Substitutions in an antibody Fv against an SLH domain-containing protein

The target is an SLH domain-containing protein from an unclassified member of the Bacillota, possibly a single domain of it. The antibody site consists mainly of loops and the C-terminal tail.

Target: MNAPVSRAEFVHILYGSMPADRYTARNSVSDNAIPDVKTGDAYAAEIYAFYRAGILTGSDQSGTFRPASSIQRCEVAAILVRMFTEAERVSITLN

Starting Fv: VH: QVQLVQSGAEVKKPGSSVKVSCKVSGGSFGDNRINWVRQAPGQGLEWMGRIIPGYGNTNYAQKFQGRVTITADESTSTAYMELSSLRSEDTAVYYCARRDKETGLSIWGQGTMVTVSS VL: DIQMTQSPSSLSASVGDRVTITCQASQDIRKFLNWYQHKPGKAPNLLISDASTLQTGVPSRFSGSGSGTHFTFTISSLQPEDIATYYCQHTFKSPPWTFGQGTKLEIK

Predicted complex (target, then binder):
């Protein structure tokens, strides 16, 4: 048994569970606008895709993701609902 | 009330560099975007770049890539914009600005006039 | 990069006139467009965000509309203090957050 799955690794796993065309961008989230996720970071493309699709919104008003933290069960539930129910996806703008 | 106070006017020679400061008071600094916008005489507003101060994330307009460096010092709540290899067409008023809750830049510094002449 | 084209580049109007300025984006920017007023010697002033949201303290004679690639800014009854240059700016997706070239508004 390895270390717990990080939030970034969890997003990577979930991203791969549906075709990429299910993640239509609805939000304006610029490159490097997620404070703790830069465009060269591990799984950054998938994390940004989820922010742009409104599946992720961050942990604070600045949009902070916390890629190395463990994910909570309530967060998993919110992500899954948004993945499968487009009406539940959230509007956010990060520049 | 958040205020952005910029450093004073500067006169520079071509080929040199300028570093303009933008001190933020009355609000949080580290997780709020600081944008830099300039206006040359008789020209429109031109977006140059942005930083997230506590994390160091930057984006630059391609026109300035390689000449502009935007930095931040959390201990003084101050952002900096440095423009190198100055030319006469870099003569402009340089502004720092940030958003409040909306996408637009609602909070602006007073502007810093930079004059590049030989 | 997304190009922002304003029309007209300048105009003169009388106090009380309805003034309309347009902004065209080179690609679909949804509603992510802001309008600024810029007076000489002052910092730019955000009037409207996200195409139509009037900022706190901005007079109701100012309004904005549009989505996609075509946006309109209107002053319903021009006042003397409205002499300024007006700029649109997009904030869609990826930098640069380009401004339109500006529209200089003067009183006849």
């Amino acid at each position: 048994m390895n270390a717990p799955v990080s939030r970034a690794e969890f997003v990577h796993i979930l991203y791969g569970s549906m075709p990429a065309d299910r993640y239509t961008a609805r939000n304006s989230v610029s490159d490097n606008a997620i404070p703790d996720v830069k465009t060269g970071d591990a799984y950054a493309a998938e994390i940004y895709a989820f922010y742009r699709a409104g599946i992720l919104t961050g942990s604070d008003q600045s949009g902070t993701f916390r890629p190395a933290s463990s994910i909570q069960r309530c967060e998993v539930a919110a992500i899954l609902v948004r993945m499968f129910t487009e009406a539940e996806r959230v509007s956010i703008t990060l520049n | 009330q958040v205020q952005l106070v910029q450093s004073g006017a500067e006169v520079k020679k071509p080929g040199s560099s300028v570093k303009v400061s933008c001190k933020v008071s009355g609000g949080s600094f580290g997780d709020n975007r600081i944008n830099w916008v300039r206006q040359a005489p008789g020209q429109g507003l031109e977006w140059m770049g942005r930083i997230i101060p506590g994390y160091g994330n930057t984006n630059y307009a391609q026109k300035f890539q390689g000449r502009v460096t935007i930095t931040a010092d959390e201990s003084t709540s101050t952002a900096y914009m440095e423009l190198s290899s100055l030319r006469s067409e870099d003569t402009a008023v340089y502004y720092c600005a940030r958003r409040d809750k909306e996408t637009g830049l609602s909070i602006w510094g007073q502007g810093t006039m930079v004059t590049v002449s030989s | 990069d997304i190009q922002m084209t304003q029309s007209p580049s300048s105009l003169s109007a009388s106090v009380g006139d309805r003034v309309t300025i347009t902004c065209q984006a080179s690609q679909d920017i949804r509603k992510f467009l802001n309008w600024y007023q810029h007076k000489p010697g002052k910092a730019p002033n955000l009037l409207i965000s996200d195409a139509s949201t009037l900022q706190t303290g901005v007079p109701s004679r100012f309004s904005g509309s549009g989505s996609g690639t075509h946006f309109t800014f209107t002053i319903s009854s021009l006042q003397p203090e409205d002499i300024a240059t007006y700029y649109c700016q997009h904030t869609f997706k990826s930098p640069p957050w380009t401004f339109g070239q500006g529209t200089k508004l003067e009183i006849k």

All structures and binding changes described here are computed, and none is measured in the laboratory. Numbering is sequential along each chain, and antibody residues carry the prefix VH or VL. Each variant is built on the running best and compared with it.

(1) VH N57D, VH K101Y and VL F92Y are combined. VH N57 hydrogen-bonds to the backbone of target N32, I34 and P35 and lies against K38; VH K101 has no steady contact, and VL F92 grazes target S28. The result is a predicted gain, and all three are carried forward. VH D57 forms a salt bridge with target K38, while neither tyrosine adds a contact. Charge pairing is the likeliest contributor, though this variant does not isolate it.

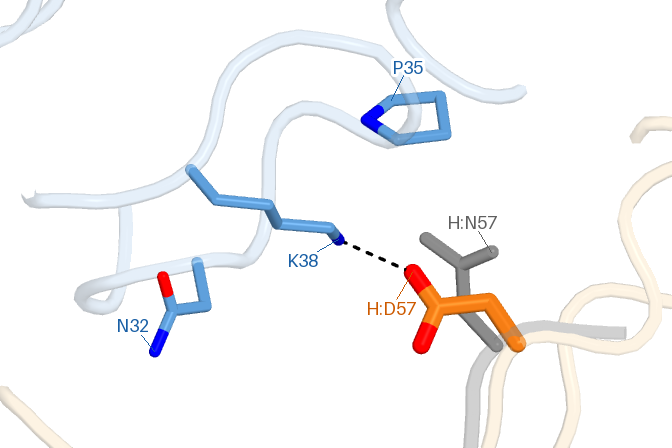
VH N57D beside target N32, P35 and K38, with the old side chain gray, the new one orange and target residues blue. Here and below, any dashes link polar atoms that lie close in one sampled model; some don't hold up in repeat predictions, and the text doesn't count them.

(2) VH D57N alone replaces the CDR-H2 aspartate paired with target K38. It is predicted to diminish binding, so aspartate stays. Asparagine recovers its backbone hydrogen bonds but loses the salt bridge, suggesting that a negative charge beside this lysine is worth more.

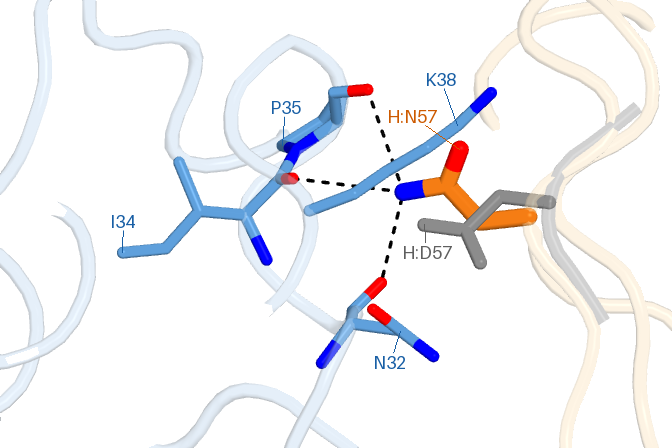
VH D57N with target N32, I34, P35 and K38.

(3) VH R50K, VH Y55G and VH R99I alter three contacts. VH R50 bonds to the backbone of target N95, VH Y55 rests on target P35 and bonds to T64, and VH R99 lies against target T93. A large predicted loss follows, with no reliable pose. Losing the ring or either guanidinium group could be responsible.

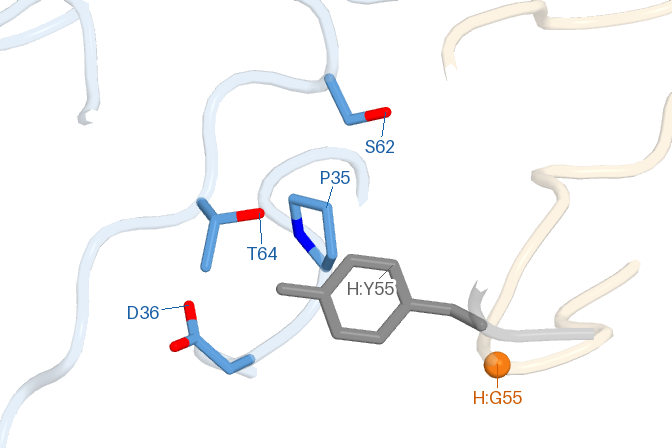
VH Y55G with target P35, D36, S62 and T64.

(4) VL F32W enlarges a CDR-L1 ring resting on target N27 and S28. The outcome is a predicted loss. Tryptophan additionally reaches target R26, while VH D31 loses a backbone bond to target S62. The bulkier ring may shift the fit unfavorably despite touching more residues.

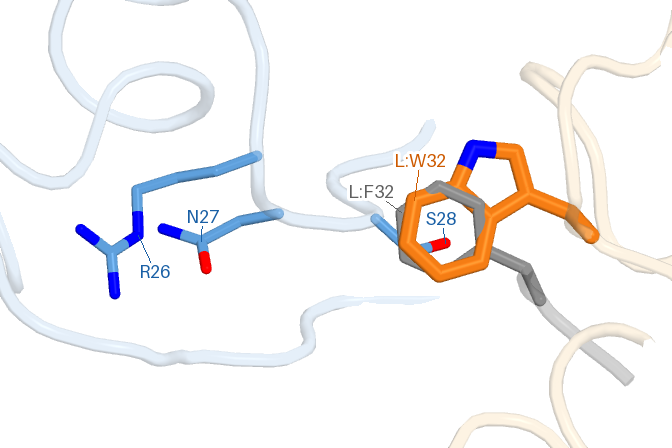
VL F32W with target R26, N27 and S28.

(5) VH D31E, VH R33H and VH R99Y come together. VH D31 meets target Q61 and S62 near the like-charged D60, VH R33 bonds to the backbone of target A33, S62 and N95, and VH R99 touches target T93. They are predicted to diminish binding sharply, leaving no dependable pose. Histidine probably cannot span the arginine's partners, although the other substitutions may contribute.

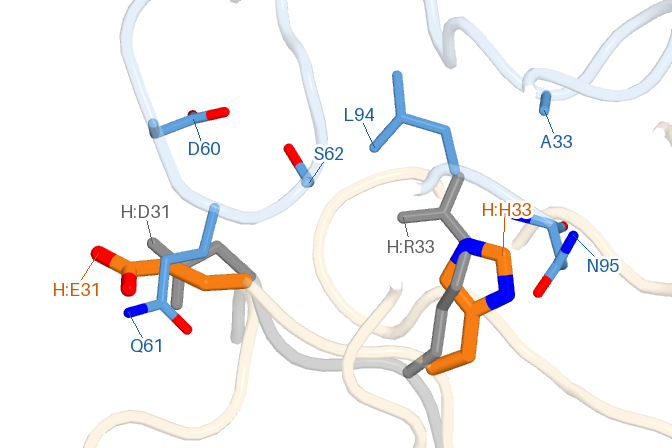
VH R33H and VH D31E with target A33, D60, Q61, S62, L94 and N95.

(6) VL T91N changes a CDR-L3 residue whose backbone bonds to target S28. Predicted binding is essentially unchanged, and threonine stays. The bond persists, as expected for a contact made by the main chain.

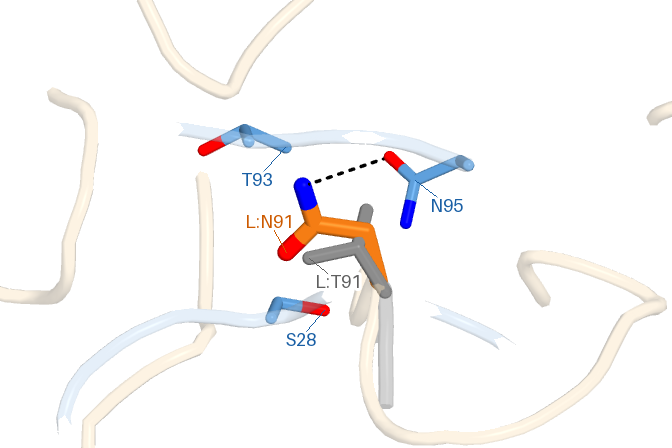
VL T91N with target S28, T93 and N95.

(7) VH N32D replaces a CDR-H1 amide that hydrogen-bonds to target Q61. This single substitution brings a large predicted loss, and no pose can be trusted. Aspartate has nearly the same shape, so the likely cause is the missing hydrogen-bond donor or the added negative charge near a loop bearing target D60.

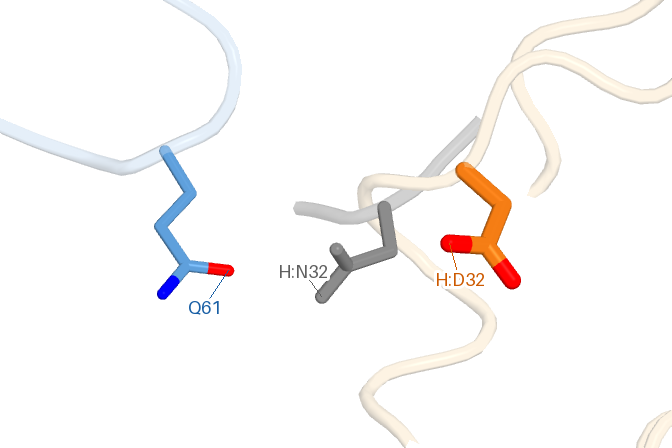
VH N32D with target Q61.

(8) VH R50L and VH R99Y replace the arginines touching target N95 and T93, while VL S94P changes a serine grazing target S30. The predicted loss is large and the pose uncertain. Removing positive charge near the target's C-terminus could explain this, as could the backbone restriction imposed by proline.

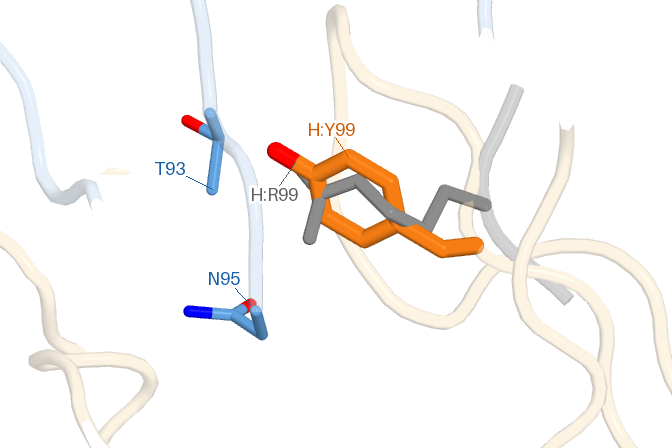
VH R99Y with target T93 and N95.

(9) VH R50Q accompanies VH I52T and VL Y92R. The arginine bonds to target N95, the isoleucine skims target A33, P35 and S62, and the tyrosine brushes target S28. The set is predicted to diminish binding greatly, with no settled pose. VH R50 makes the firmest of these contacts and is a suspect, but is not tested alone.

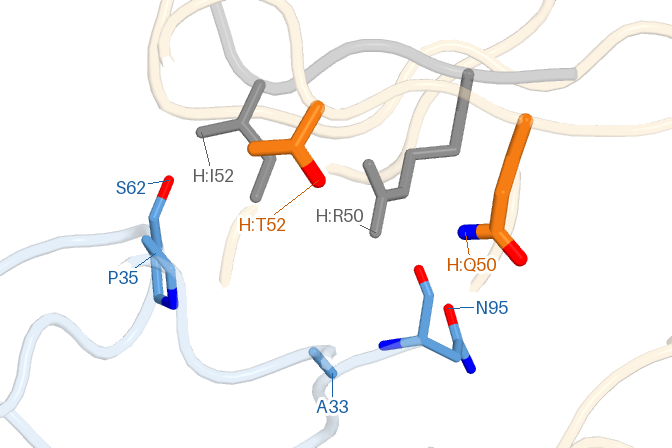
VH R50Q and VH I52T with target A33, P35, S62 and N95.

(10) VH D57Y, VL F32P and VL T91S change the partner of target K38, the ring on target N27 and S28, and a residue bonded to target S28. There is a large predicted loss and no credible pose. Tyrosine cannot form the salt bridge, and proline removes the ring and may distort CDR-L1.

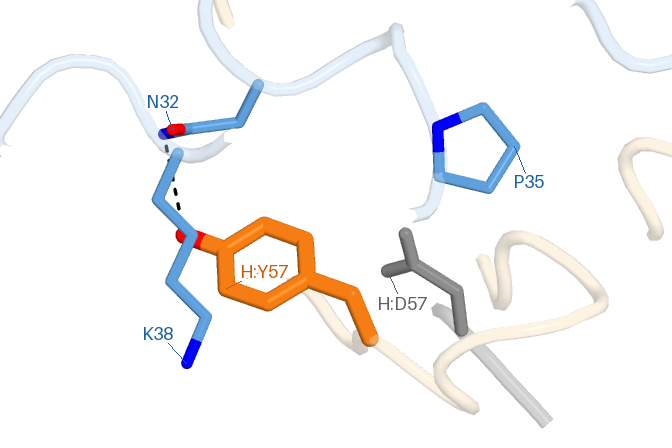
VH D57Y with target N32, P35 and K38.

(11) VL P96S replaces a CDR-L3 proline with no steady target contact. It is predicted to boost binding substantially and enters the running best. Serine makes no steady contact either, but VH N35 and VH R50 gain contacts with target N95, VH I52 meets target P35, and VH D31 is no longer close to target D60. The effect appears indirect, perhaps through a less constrained loop.

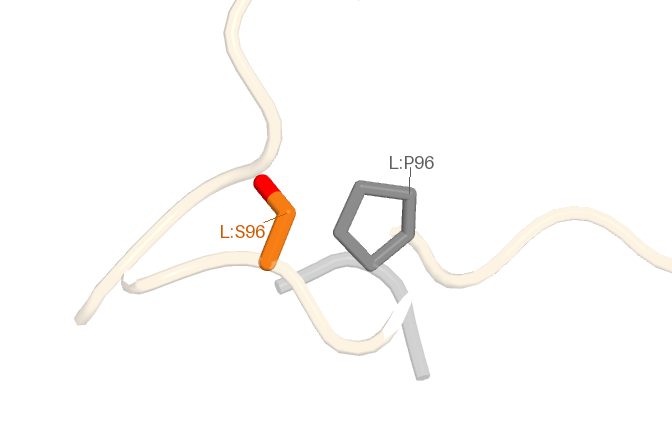
VL P96S, with no target residue close enough to be drawn.

(12) VH D31E, VH R50Y and VL W97T are combined. VH D31 lies against target Q61 and S62, VH R50 holds target N95, and VL W97 bonds to target S30 while covering T93 and N95. The variant shows a large predicted loss, and its placement is unreliable. Changing two partners of the terminal residue at once plausibly undermines the fit.

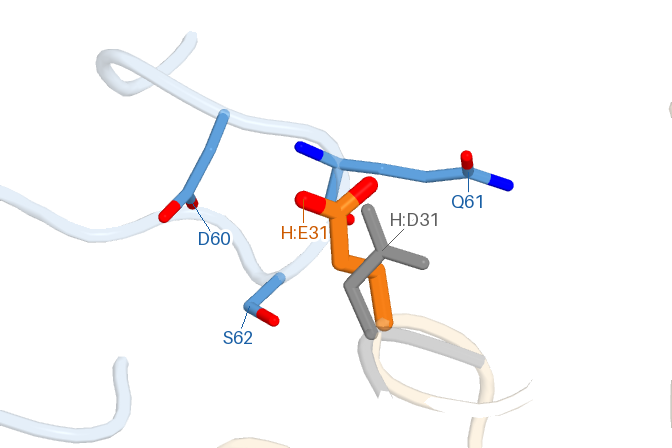
VH D31E with target D60, Q61 and S62.

(13) VH R99N, VL T91Y and VL P95Y replace residues touching target T93, S28 and D31, respectively. These are predicted to diminish binding steeply, and no convincing pose emerges. Two new rings may crowd CDR-L3, or asparagine may fall short of the target's tail.

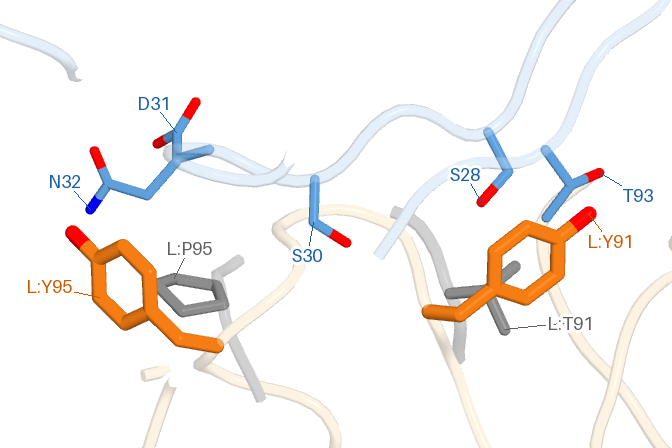
VL T91Y and VL P95Y with target S28, S30, D31, N32 and T93.

(14) VH L105G removes a CDR-H3 side chain with no steady target contact. A predicted gain makes this the running best. Glycine also makes no steady contact, but VH Y101 now bonds to the backbone of target T57, and VH D31 regains its bond to target S62 and its proximity to D60. VH R33, VH N35 and VH R50 lose bonds to target N95. Added flexibility may let CDR-H3 reseat, though the contacts alone do not explain the gain.

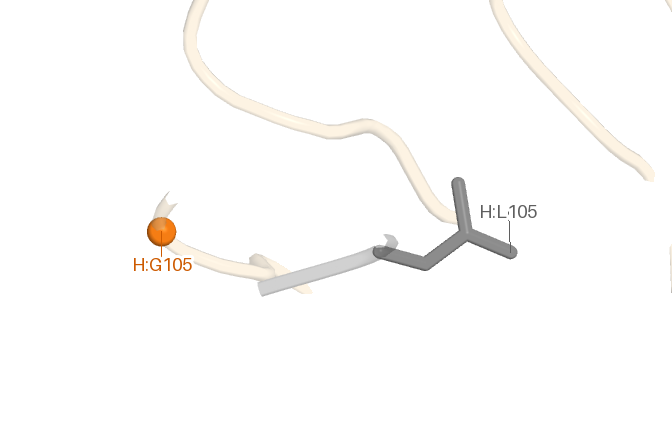
VH L105G, with no target residue near enough to be shown.

(15) VH E102Y changes a CDR-H3 glutamate that skirts target Q61 and S91. Predicted binding holds about level, and glutamate is retained. The ring settles against target Q61 and VH N35 bonds to target N95, evidently with little net benefit.

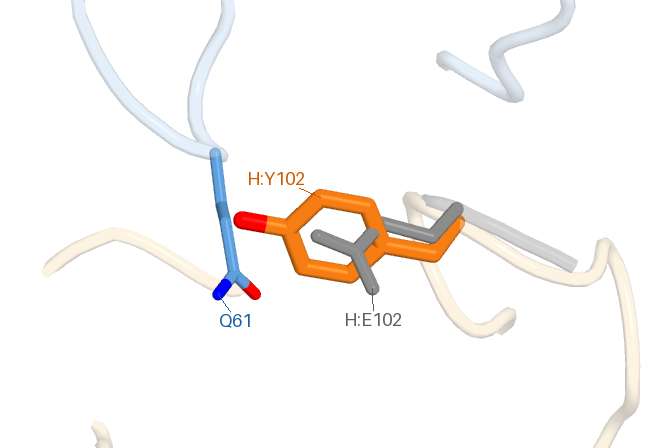
VH E102Y with target Q61.

(16) VH Y101K and VL Y92F restore starting residues alongside VL K93E. VH Y101 bonds to the backbone of target T57 and T93 and lies against Q61, I92 and L94. VL Y92 bonds to the backbone of target D31 and touches R52, while VL K93 grazes target D31. No appreciable change is predicted, and the running best stands. VH K101 keeps the packing and bonds to the backbone of target T57, G58 and D60; VL F92 keeps its backbone bond, and VL E93 bonds to target N32. Neither tyrosine seems essential, although the effects could offset one another.

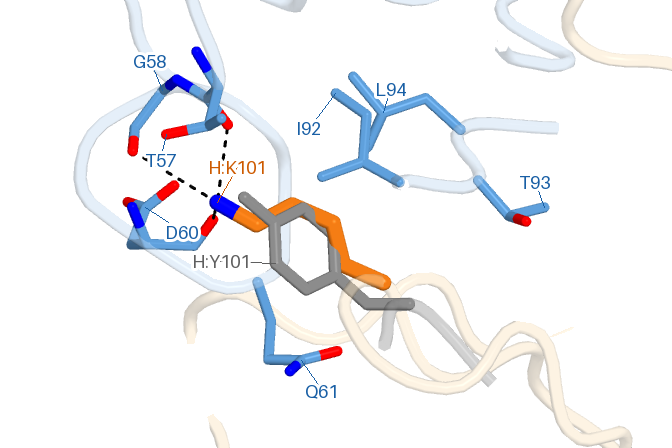
VH Y101K with target T57, G58, D60, Q61, I92, T93 and L94.

(17) VL T91S trims a threonine that now bonds to target S28 and touches N95. The prediction is neutral, so threonine remains. Serine bonds to target S30 and N95 instead, suggesting that small polar residues are interchangeable here.

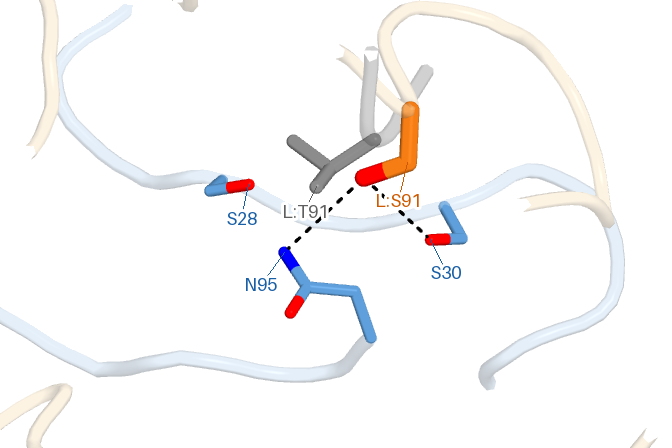
VL T91S with target S28, S30 and N95.

(18) VH D100L, VH Y101Q and VL W97S are combined. VH D100 brushes target T93, VH Y101 bridges target T57 and the tail, and VL W97 covers and bonds to target N95. A large predicted loss results. VH L100 still only brushes the target, VH Q101 keeps its packing but loses the bond to target T57, and VL S97 has no steady contact. VH N32 and VH R99 also release target Q61 and T93. The missing tryptophan is a plausible, unisolated cause.

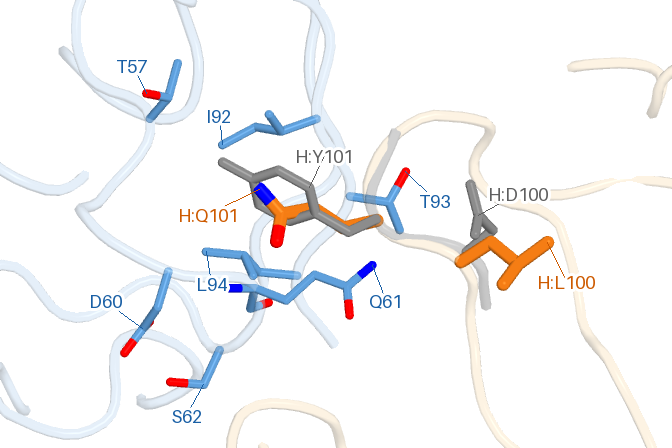
VH Y101Q and VH D100L with target T57, D60, Q61, S62, I92, T93 and L94.

Variant 14 is the overall best, with a confidently modelled interface and a large predicted gain over the start. It carries VH N57D, VH K101Y, VH L105G, VL F92Y and VL P96S.

Final Fv: VH: QVQLVQSGAEVKKPGSSVKVSCKVSGGSFGDNRINWVRQAPGQGLEWMGRIIPGYGDTNYAQKFQGRVTITADESTSTAYMELSSLRSEDTAVYYCARRDYETGGSIWGQGTMVTVSS VL: DIQMTQSPSSLSASVGDRVTITCQASQDIRKFLNWYQHKPGKAPNLLISDASTLQTGVPSRFSGSGSGTHFTFTISSLQPEDIATYYCQHTYKSPSWTFGQGTKLEIK

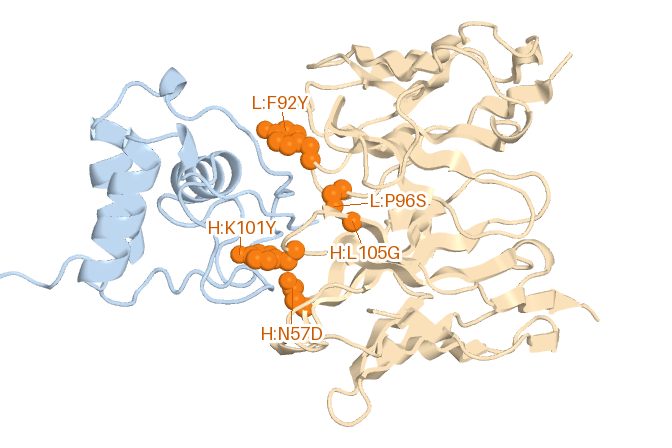
The final complex, with the target pale blue, the Fv pale orange and side chains that differ from the start as orange spheres.

The predictions favor a binder that grips the target's tail and the neighboring loops together. Single substitutions support aspartate at VH 57 opposite target K38, a neutral amide at VH 32 for target Q61, and phenylalanine over tryptophan at VL 32 against target N27 and S28. Serine at VL 96 and glycine at VH 105 are also favored, probably through loop geometry.

The tail rests against VH R33, VH R99, VL W97 and a long side chain, tyrosine or lysine, at VH 101. The arginines and tryptophan are best retained, as are VH R50 and the VH Y55 ring on target P35, although the evidence comes only from combined substitutions. VL 91 accepts small polar residues, and VH 102 accepts glutamate or tyrosine. The predictions argue against aspartate at VH 32, losing the charge at VH 57, and replacing several partners of the tail at once.